Mutating a minibinder against the molybdopterin synthase sulfur carrier subunit

The target was the molybdopterin synthase sulfur carrier subunit: MRVELRLYASLGRYMPERKSGPSEFMEVVEGSTIRALLEELRVPLDSVKIIFLNGLHANGDEVLRDGDRVGVFPPVAGG

The starting minibinder was: DEEARLATALETFRAILGLRLSESEVERKVRFVVKNVSVDELERGLDKVMNGAKSAEQLARSGIAWFEKARARAQ

Backbone model:
């Protein structure tokens, strides 16, 4: 299934095909949670401050559905 | 090292404002922040804006509001 993923600010370096992909969608295994998706992309969990699912705050345990939009922001400062 | 902190914070600031504003509007606000706001103030402001954000729309509006307050204080 496919989801739109946006990794904001410094997290953008974890996007596969970020510079070359014409599509905002990526392939995701059915039944995946947001957290599982981020782990697969090797996004450190302590680098995740906010998760949005379809524009609304999410915890990361939500199961993704085809066509979902996910946005992720990092913390501003480590301390 | 302070420059690295500022660059990182500005990336987040751009991303927040870019949810609603054009690239040119965002860059004008970034130029103001670089010139008039300490990295400590920016980091604290962004942290407050991001805490409690319940939607992407609320995040963007809060970031814009923070900027307007920062601009008013510098006047």
């Amino acid at each position: 299934m496919r989801v739109e993923l946006r990794l904001y600010a410094s997290l953008g370096r974890y996007m596969p095909e970020r510079k070359s992909g014409p599509s905002e969608f990526m392939e995701v295994v059915e039944g995946s949670t947001i957290r599982a998706l981020l782990e697969e992309l090797r996004v450190p969990l302590d680098s995740v401050k906010i998760i949005f699912l379809n524009g609304l705050h999410a915890n990361g345990d939500e199961v993704l559905r085809d066509g979902d939009r996910v946005g992720v922001f990092p913390p501003v400062a480590g301390g | 090292d302070e420059e690295a902190r500022l660059a990182t914070a500005l990336e987040t600031f751009r991303a927040i404002l870019g949810l609603r504003l054009s690239e040119s509007e965002v860059e004008r606000k970034v130029r103001f922040v670089v010139k008039n706001v300490s990295v400590d103030e920016l980091e604290r402001g962004l942290d407050k804006v991001m805490n409690g954000a319940k939607s992407a729309e609320q995040l963007a509006r809060s970031g814009i509001a923070w900027f307007e307050k920062a601009r008013a204080r510098a006047q």

Nothing was measured in a lab, so every structure and every effect below is a computed prediction.

Introducing K54R into the binder kept its predicted affinity about the same. This loop residue hydrogen bonded to target H57 backbone to backbone, which arginine did just as lysine had. The starting design remained the baseline.

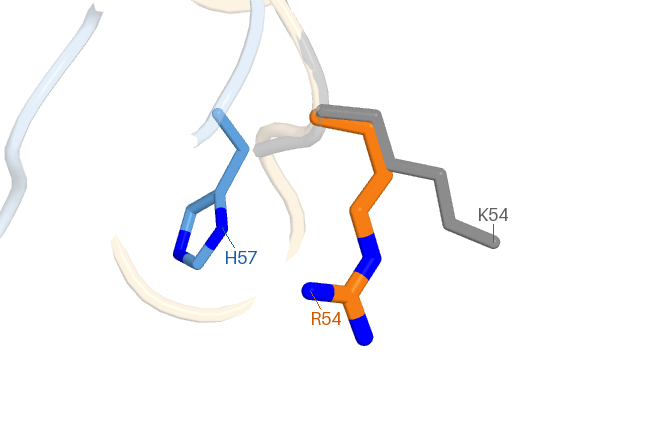
K54R beside target H57, with the old side chain in gray, the new one in orange and the target in blue. The close-ups each come from a single predicted structure, whose polar contacts are dashed; the description keeps to bonds found in a majority of the models.

T8H was a gain for predicted binding. The threonine in helix 1 had only grazed target V76, whereas histidine packed against it and hydrogen bonded to the backbone of target P75 and V76. Binder E43 lost its contact with V76, but a ring able to both pack and reach the loop's polar backbone apparently mattered more. This variant became the baseline.

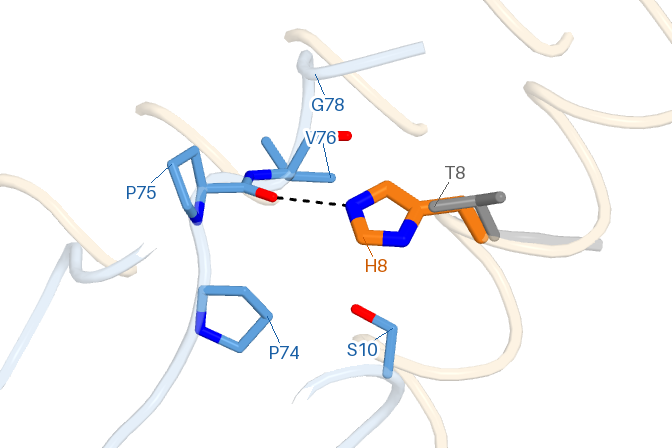
T8H with target S10, P74, P75, V76 and G78.

With M50N/A53E, the complex was predicted to form far less readily. Binder M50, in helix 3, had rested against target K49, I50 and F73, while loop residue A53 lay at the edge of target I50, F52 and H57. The variant could not be placed reliably, so its contacts were unknown. Putting polar groups against a largely hydrophobic patch was a plausible cause, though either mutation could have been responsible.

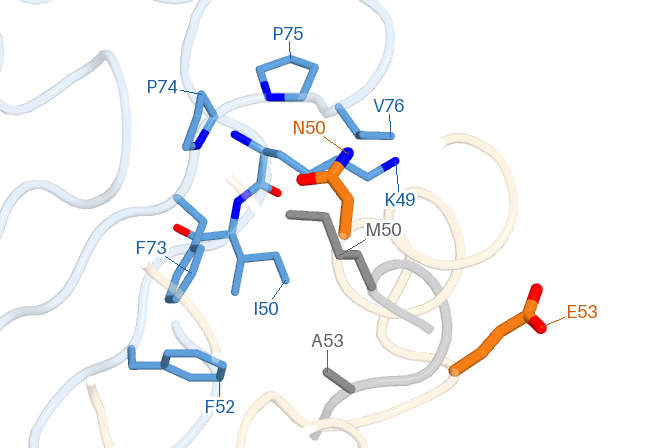
M50N/A53E laid onto the baseline pose, near target K49, I50, F52 and F73.

Introducing K29R left the modelled affinity essentially unchanged. Neither side chain at this helix 2 position made steady contact with the target, and the mutation was not kept.

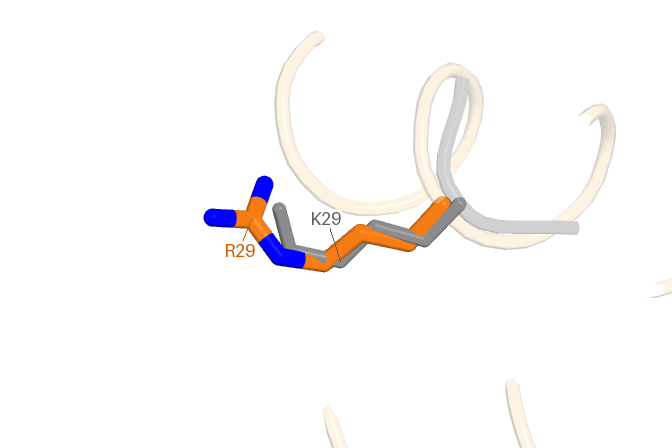
K29R, with no target residue close enough to draw.

H8I was a loss for predicted binding. An isoleucine side chain cannot hydrogen bond, so the links to the backbone of target P75 and V76 disappeared, leaving only a glancing touch on V76. Binder E43 regained its V76 contact without rescuing the result. This suggested that histidine's reach and polarity were worth more here than hydrophobicity, and H8 stayed.

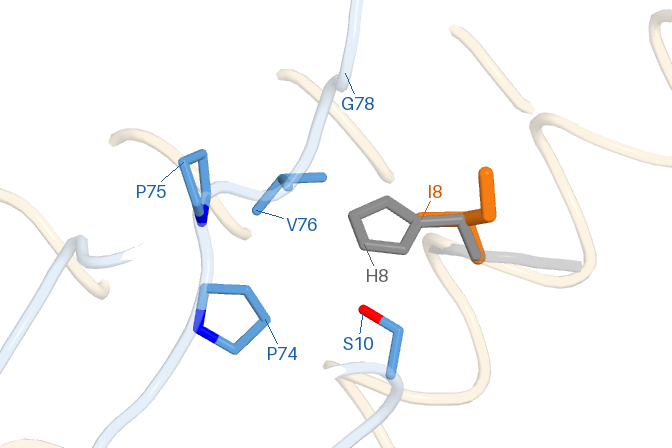
H8I with target S10, P74, P75, V76 and G78.

After E11D, the complex was expected to form about as readily as before. The shorter aspartate in helix 1 still packed against target A9 and carried the same charge. The baseline kept its glutamate.

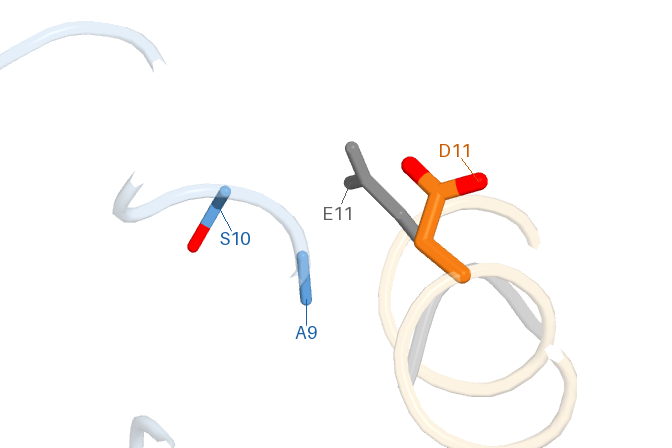
E11D beside target A9 and S10.

Introducing A15M/D47S lowered the predicted affinity sharply. Binder A15, in helix 1, had sat against target Y8 and F73, and D47, in helix 3, had formed a salt bridge with target K49. No trustworthy pose emerged for the variant. Methionine may have been too large for the space beside the two aromatic rings, although this pair alone could not separate the mutations.

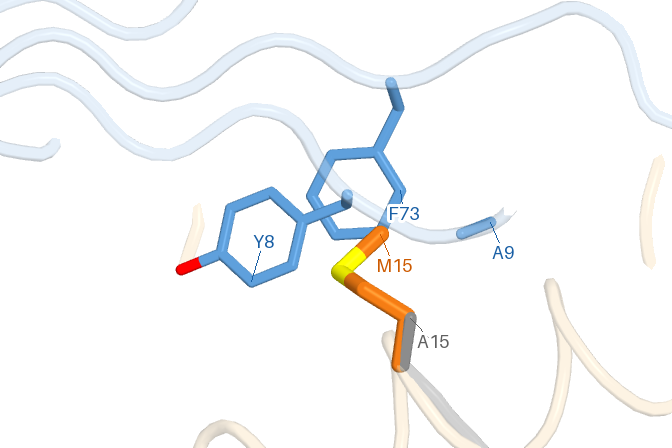
A15M laid onto the baseline pose, with target Y8, A9 and F73.

E11N/A15I was a loss for modelled binding. Asparagine at position 11 hardly reached target A9, while isoleucine at 15 packed against target Y8, A9 and F73. Meanwhile binder I16 lost F73, and binder L19 lost both Y8 and F73. The bulkier residue at 15 may have propped helix 1 away from the target at its neighbours' expense, though E11N could also have contributed.

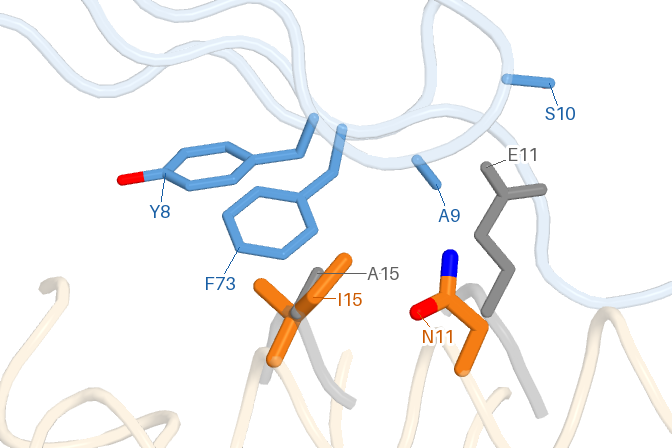
E11N/A15I with target Y8, A9, S10 and F73.

With I16F/S55M, the complex was computed to form much less readily. Phenylalanine in helix 1 still met target F73, and methionine packed against target L56, where the loop serine had made only light contact. Binder E43 and M50 picked up target V76, but binder L19 came off F73. The larger side chains perhaps changed how the binder was seated, yet the contacts did not clearly account for so large a drop.

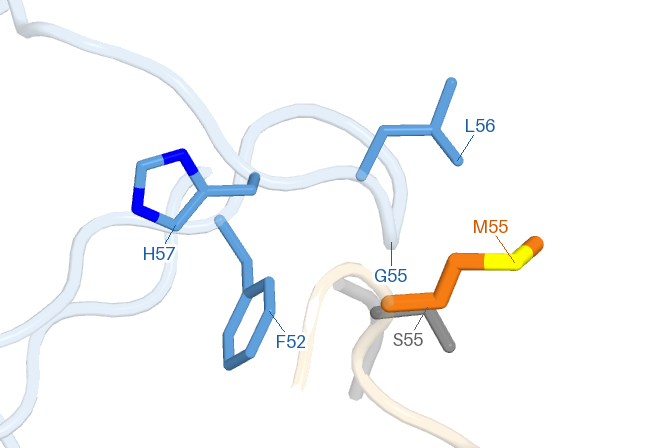
S55M with target F52, G55, L56 and H57.

Introducing E11M/L19V greatly lowered the expected affinity. Methionine kept target A9 and added S10, but valine at 19, in helix 1, only brushed target Y8 and F73, which leucine had packed against. Valine was probably too short to cover those rings, although losing the charge at 11 could not be excluded as a cause. The baseline still carried only T8H.

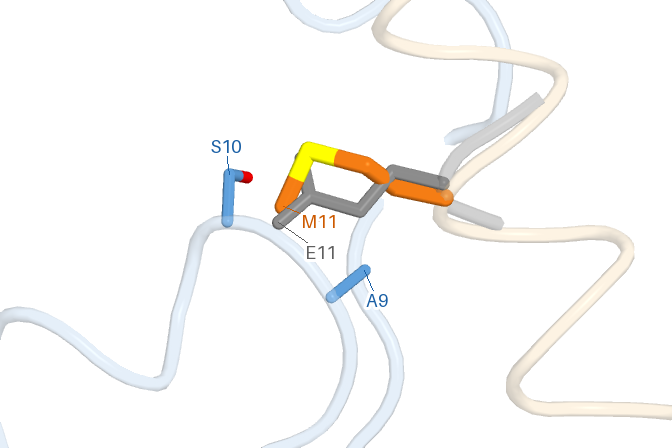
E11M beside target A9 and S10.

A15G/A56E was a gain for predicted binding. Glutamate at 56, in helix 4, preserved alanine's packing against target F52 and its backbone hydrogen bond to target G55, and added packing against G55 and a salt bridge to target R69. Glycine at 15 largely gave up target Y8 and F73, and binder E43 returned to target V76. The new charge pair looked the likelier benefit, but neither mutation was tested alone. Both joined T8H in the baseline.

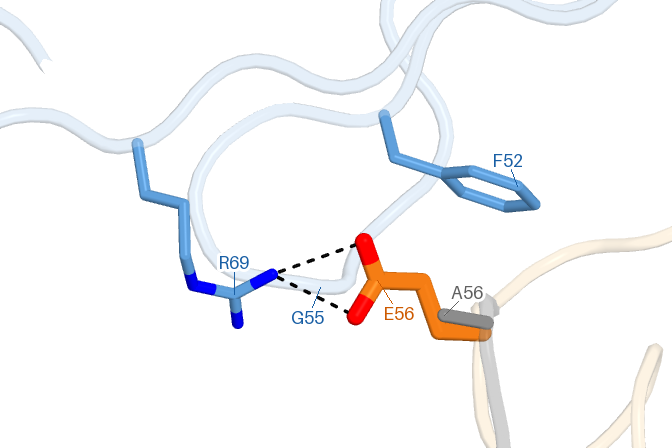
A56E with target F52, G55 and R69.

After S62D, the complex was predicted to form about as readily as the baseline's. This also put an acid on helix 4, but at a position with no lasting target contact before or after. It was not carried forward.

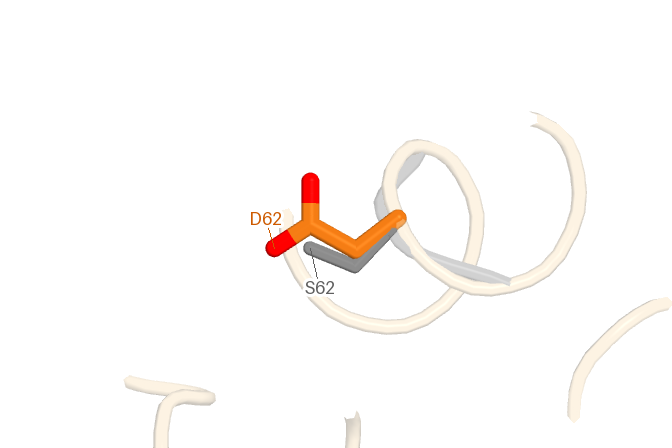
S62D, with no target residue close enough to draw.

Introducing S22P/D47T kept the computed affinity roughly level. Loop position 22 had no steady contact either way. Threonine at 47 gave up the salt bridge to target K49 and only skimmed target V76, while binder T12 lost its packing against V76. That bridge therefore seemed dispensable, which pointed toward A15M as the trouble in A15M/D47S. The baseline did not change.

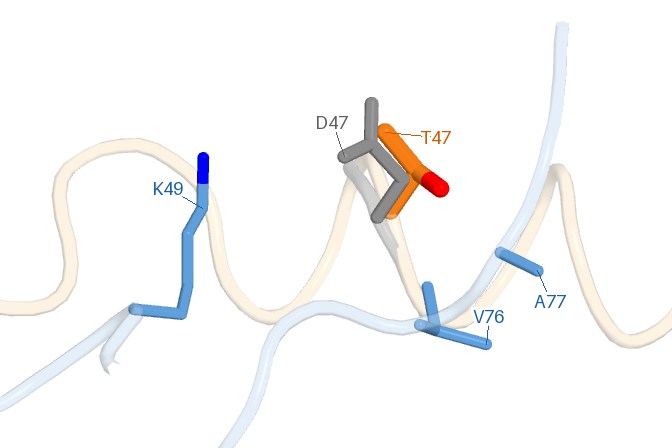
D47T with target K49, V76 and A77.

K54R/E56N was a large loss for predicted binding. Arginine retained the backbone bond to target H57, and asparagine retained the contacts with target F52 and G55, but the salt bridge to target R69 was gone. Because K54R alone had been neutral in the starting design, losing the negative charge at 56 was the most likely explanation.

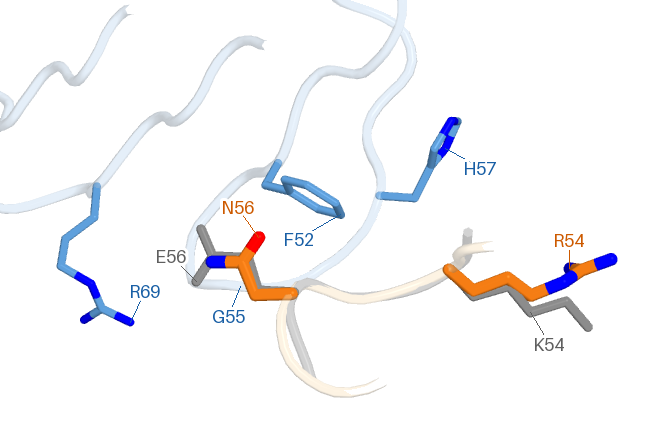
K54R/E56N with target F52, G55, H57 and R69.

With D47I, the complex was expected to form about as readily as before. Isoleucine traded the salt bridge with target K49 for packing against target V76. Binder T12 lost V76, and binder N51 lost its hydrogen bond to K49. Polar contacts with K49 again appeared replaceable, unlike the one with target R69, but the baseline retained D47.

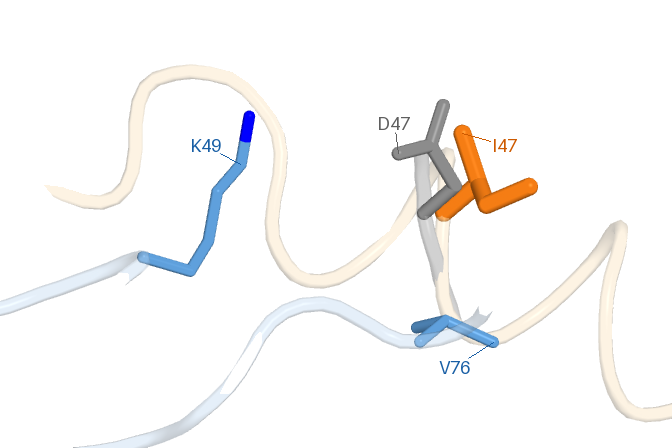
D47I with target K49 and V76.

Introducing E43W lowered the predicted affinity. Glutamate in helix 3 had packed against target V76, and tryptophan reached both V76 and A77. The contacts did not explain the decline, but they showed that touching more of this loop was no guarantee of improvement.

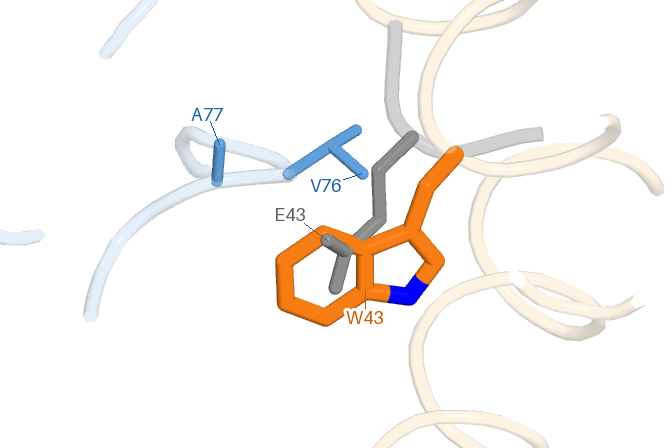
E43W with target V76 and A77.

K54V was a large loss for modelled binding. The backbone hydrogen bond to target H57, which both lysine and arginine had supported, gave way to a faint contact. Valine branches close to the main chain and restricts its conformation, so it may have disfavoured the loop shape needed for that bond.

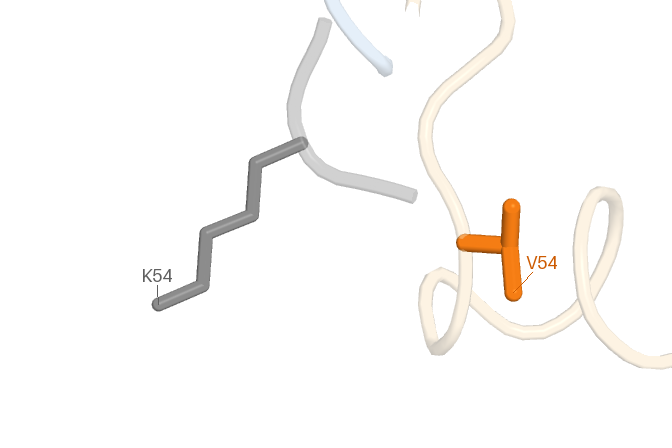
K54V, with the baseline binder laid onto the variant's pose and no target residue close enough to draw.

The best design overall carried T8H/A15G/A56E, had a confidently modelled interface and was predicted to bind better than the start: DEEARLAHALETFRGILGLRLSESEVERKVRFVVKNVSVDELERGLDKVMNGAKSEEQLARSGIAWFEKARARAQ

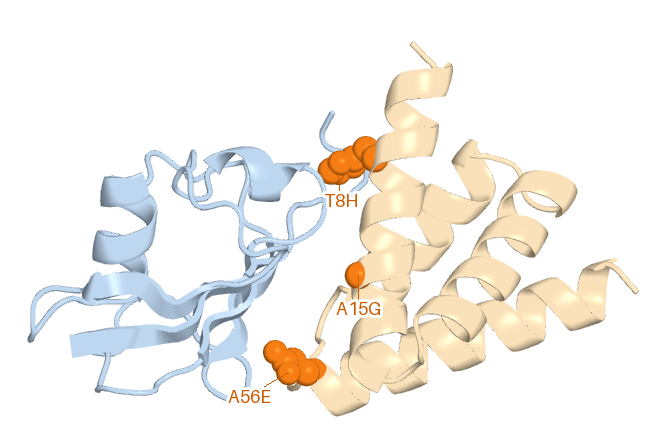
The final complex, with the target in pale blue, the binder in pale orange and the T8H/A15G/A56E changes as orange spheres.

Taken together, the predictions favoured a hydrophobic centre with well-placed polar contacts around it. Binder I16, L19, M50 and L59 covered target F73, with M50 also on target K49 and I50, and L59 on target F52. Binder T12, E43 and L46 gathered around target V76. Histidine was preferred at binder position 8, where in the final model it hydrogen bonded to target S10 and the P75 backbone and packed against P74 and V76. Glutamate was preferred at 56, facing target R69, and either lysine or arginine at 54 preserved the backbone pairing with target H57. Either acid served at 11, while 47 tolerated threonine or isoleucine.

The predictions disfavoured isoleucine at binder position 8, tryptophan at 43 and valine at 54. On the less direct evidence of paired mutations, they also favoured keeping 15 small, 50 hydrophobic and 56 charged, and avoiding changes that took binder L19 off target F73, even when those changes added contacts elsewhere.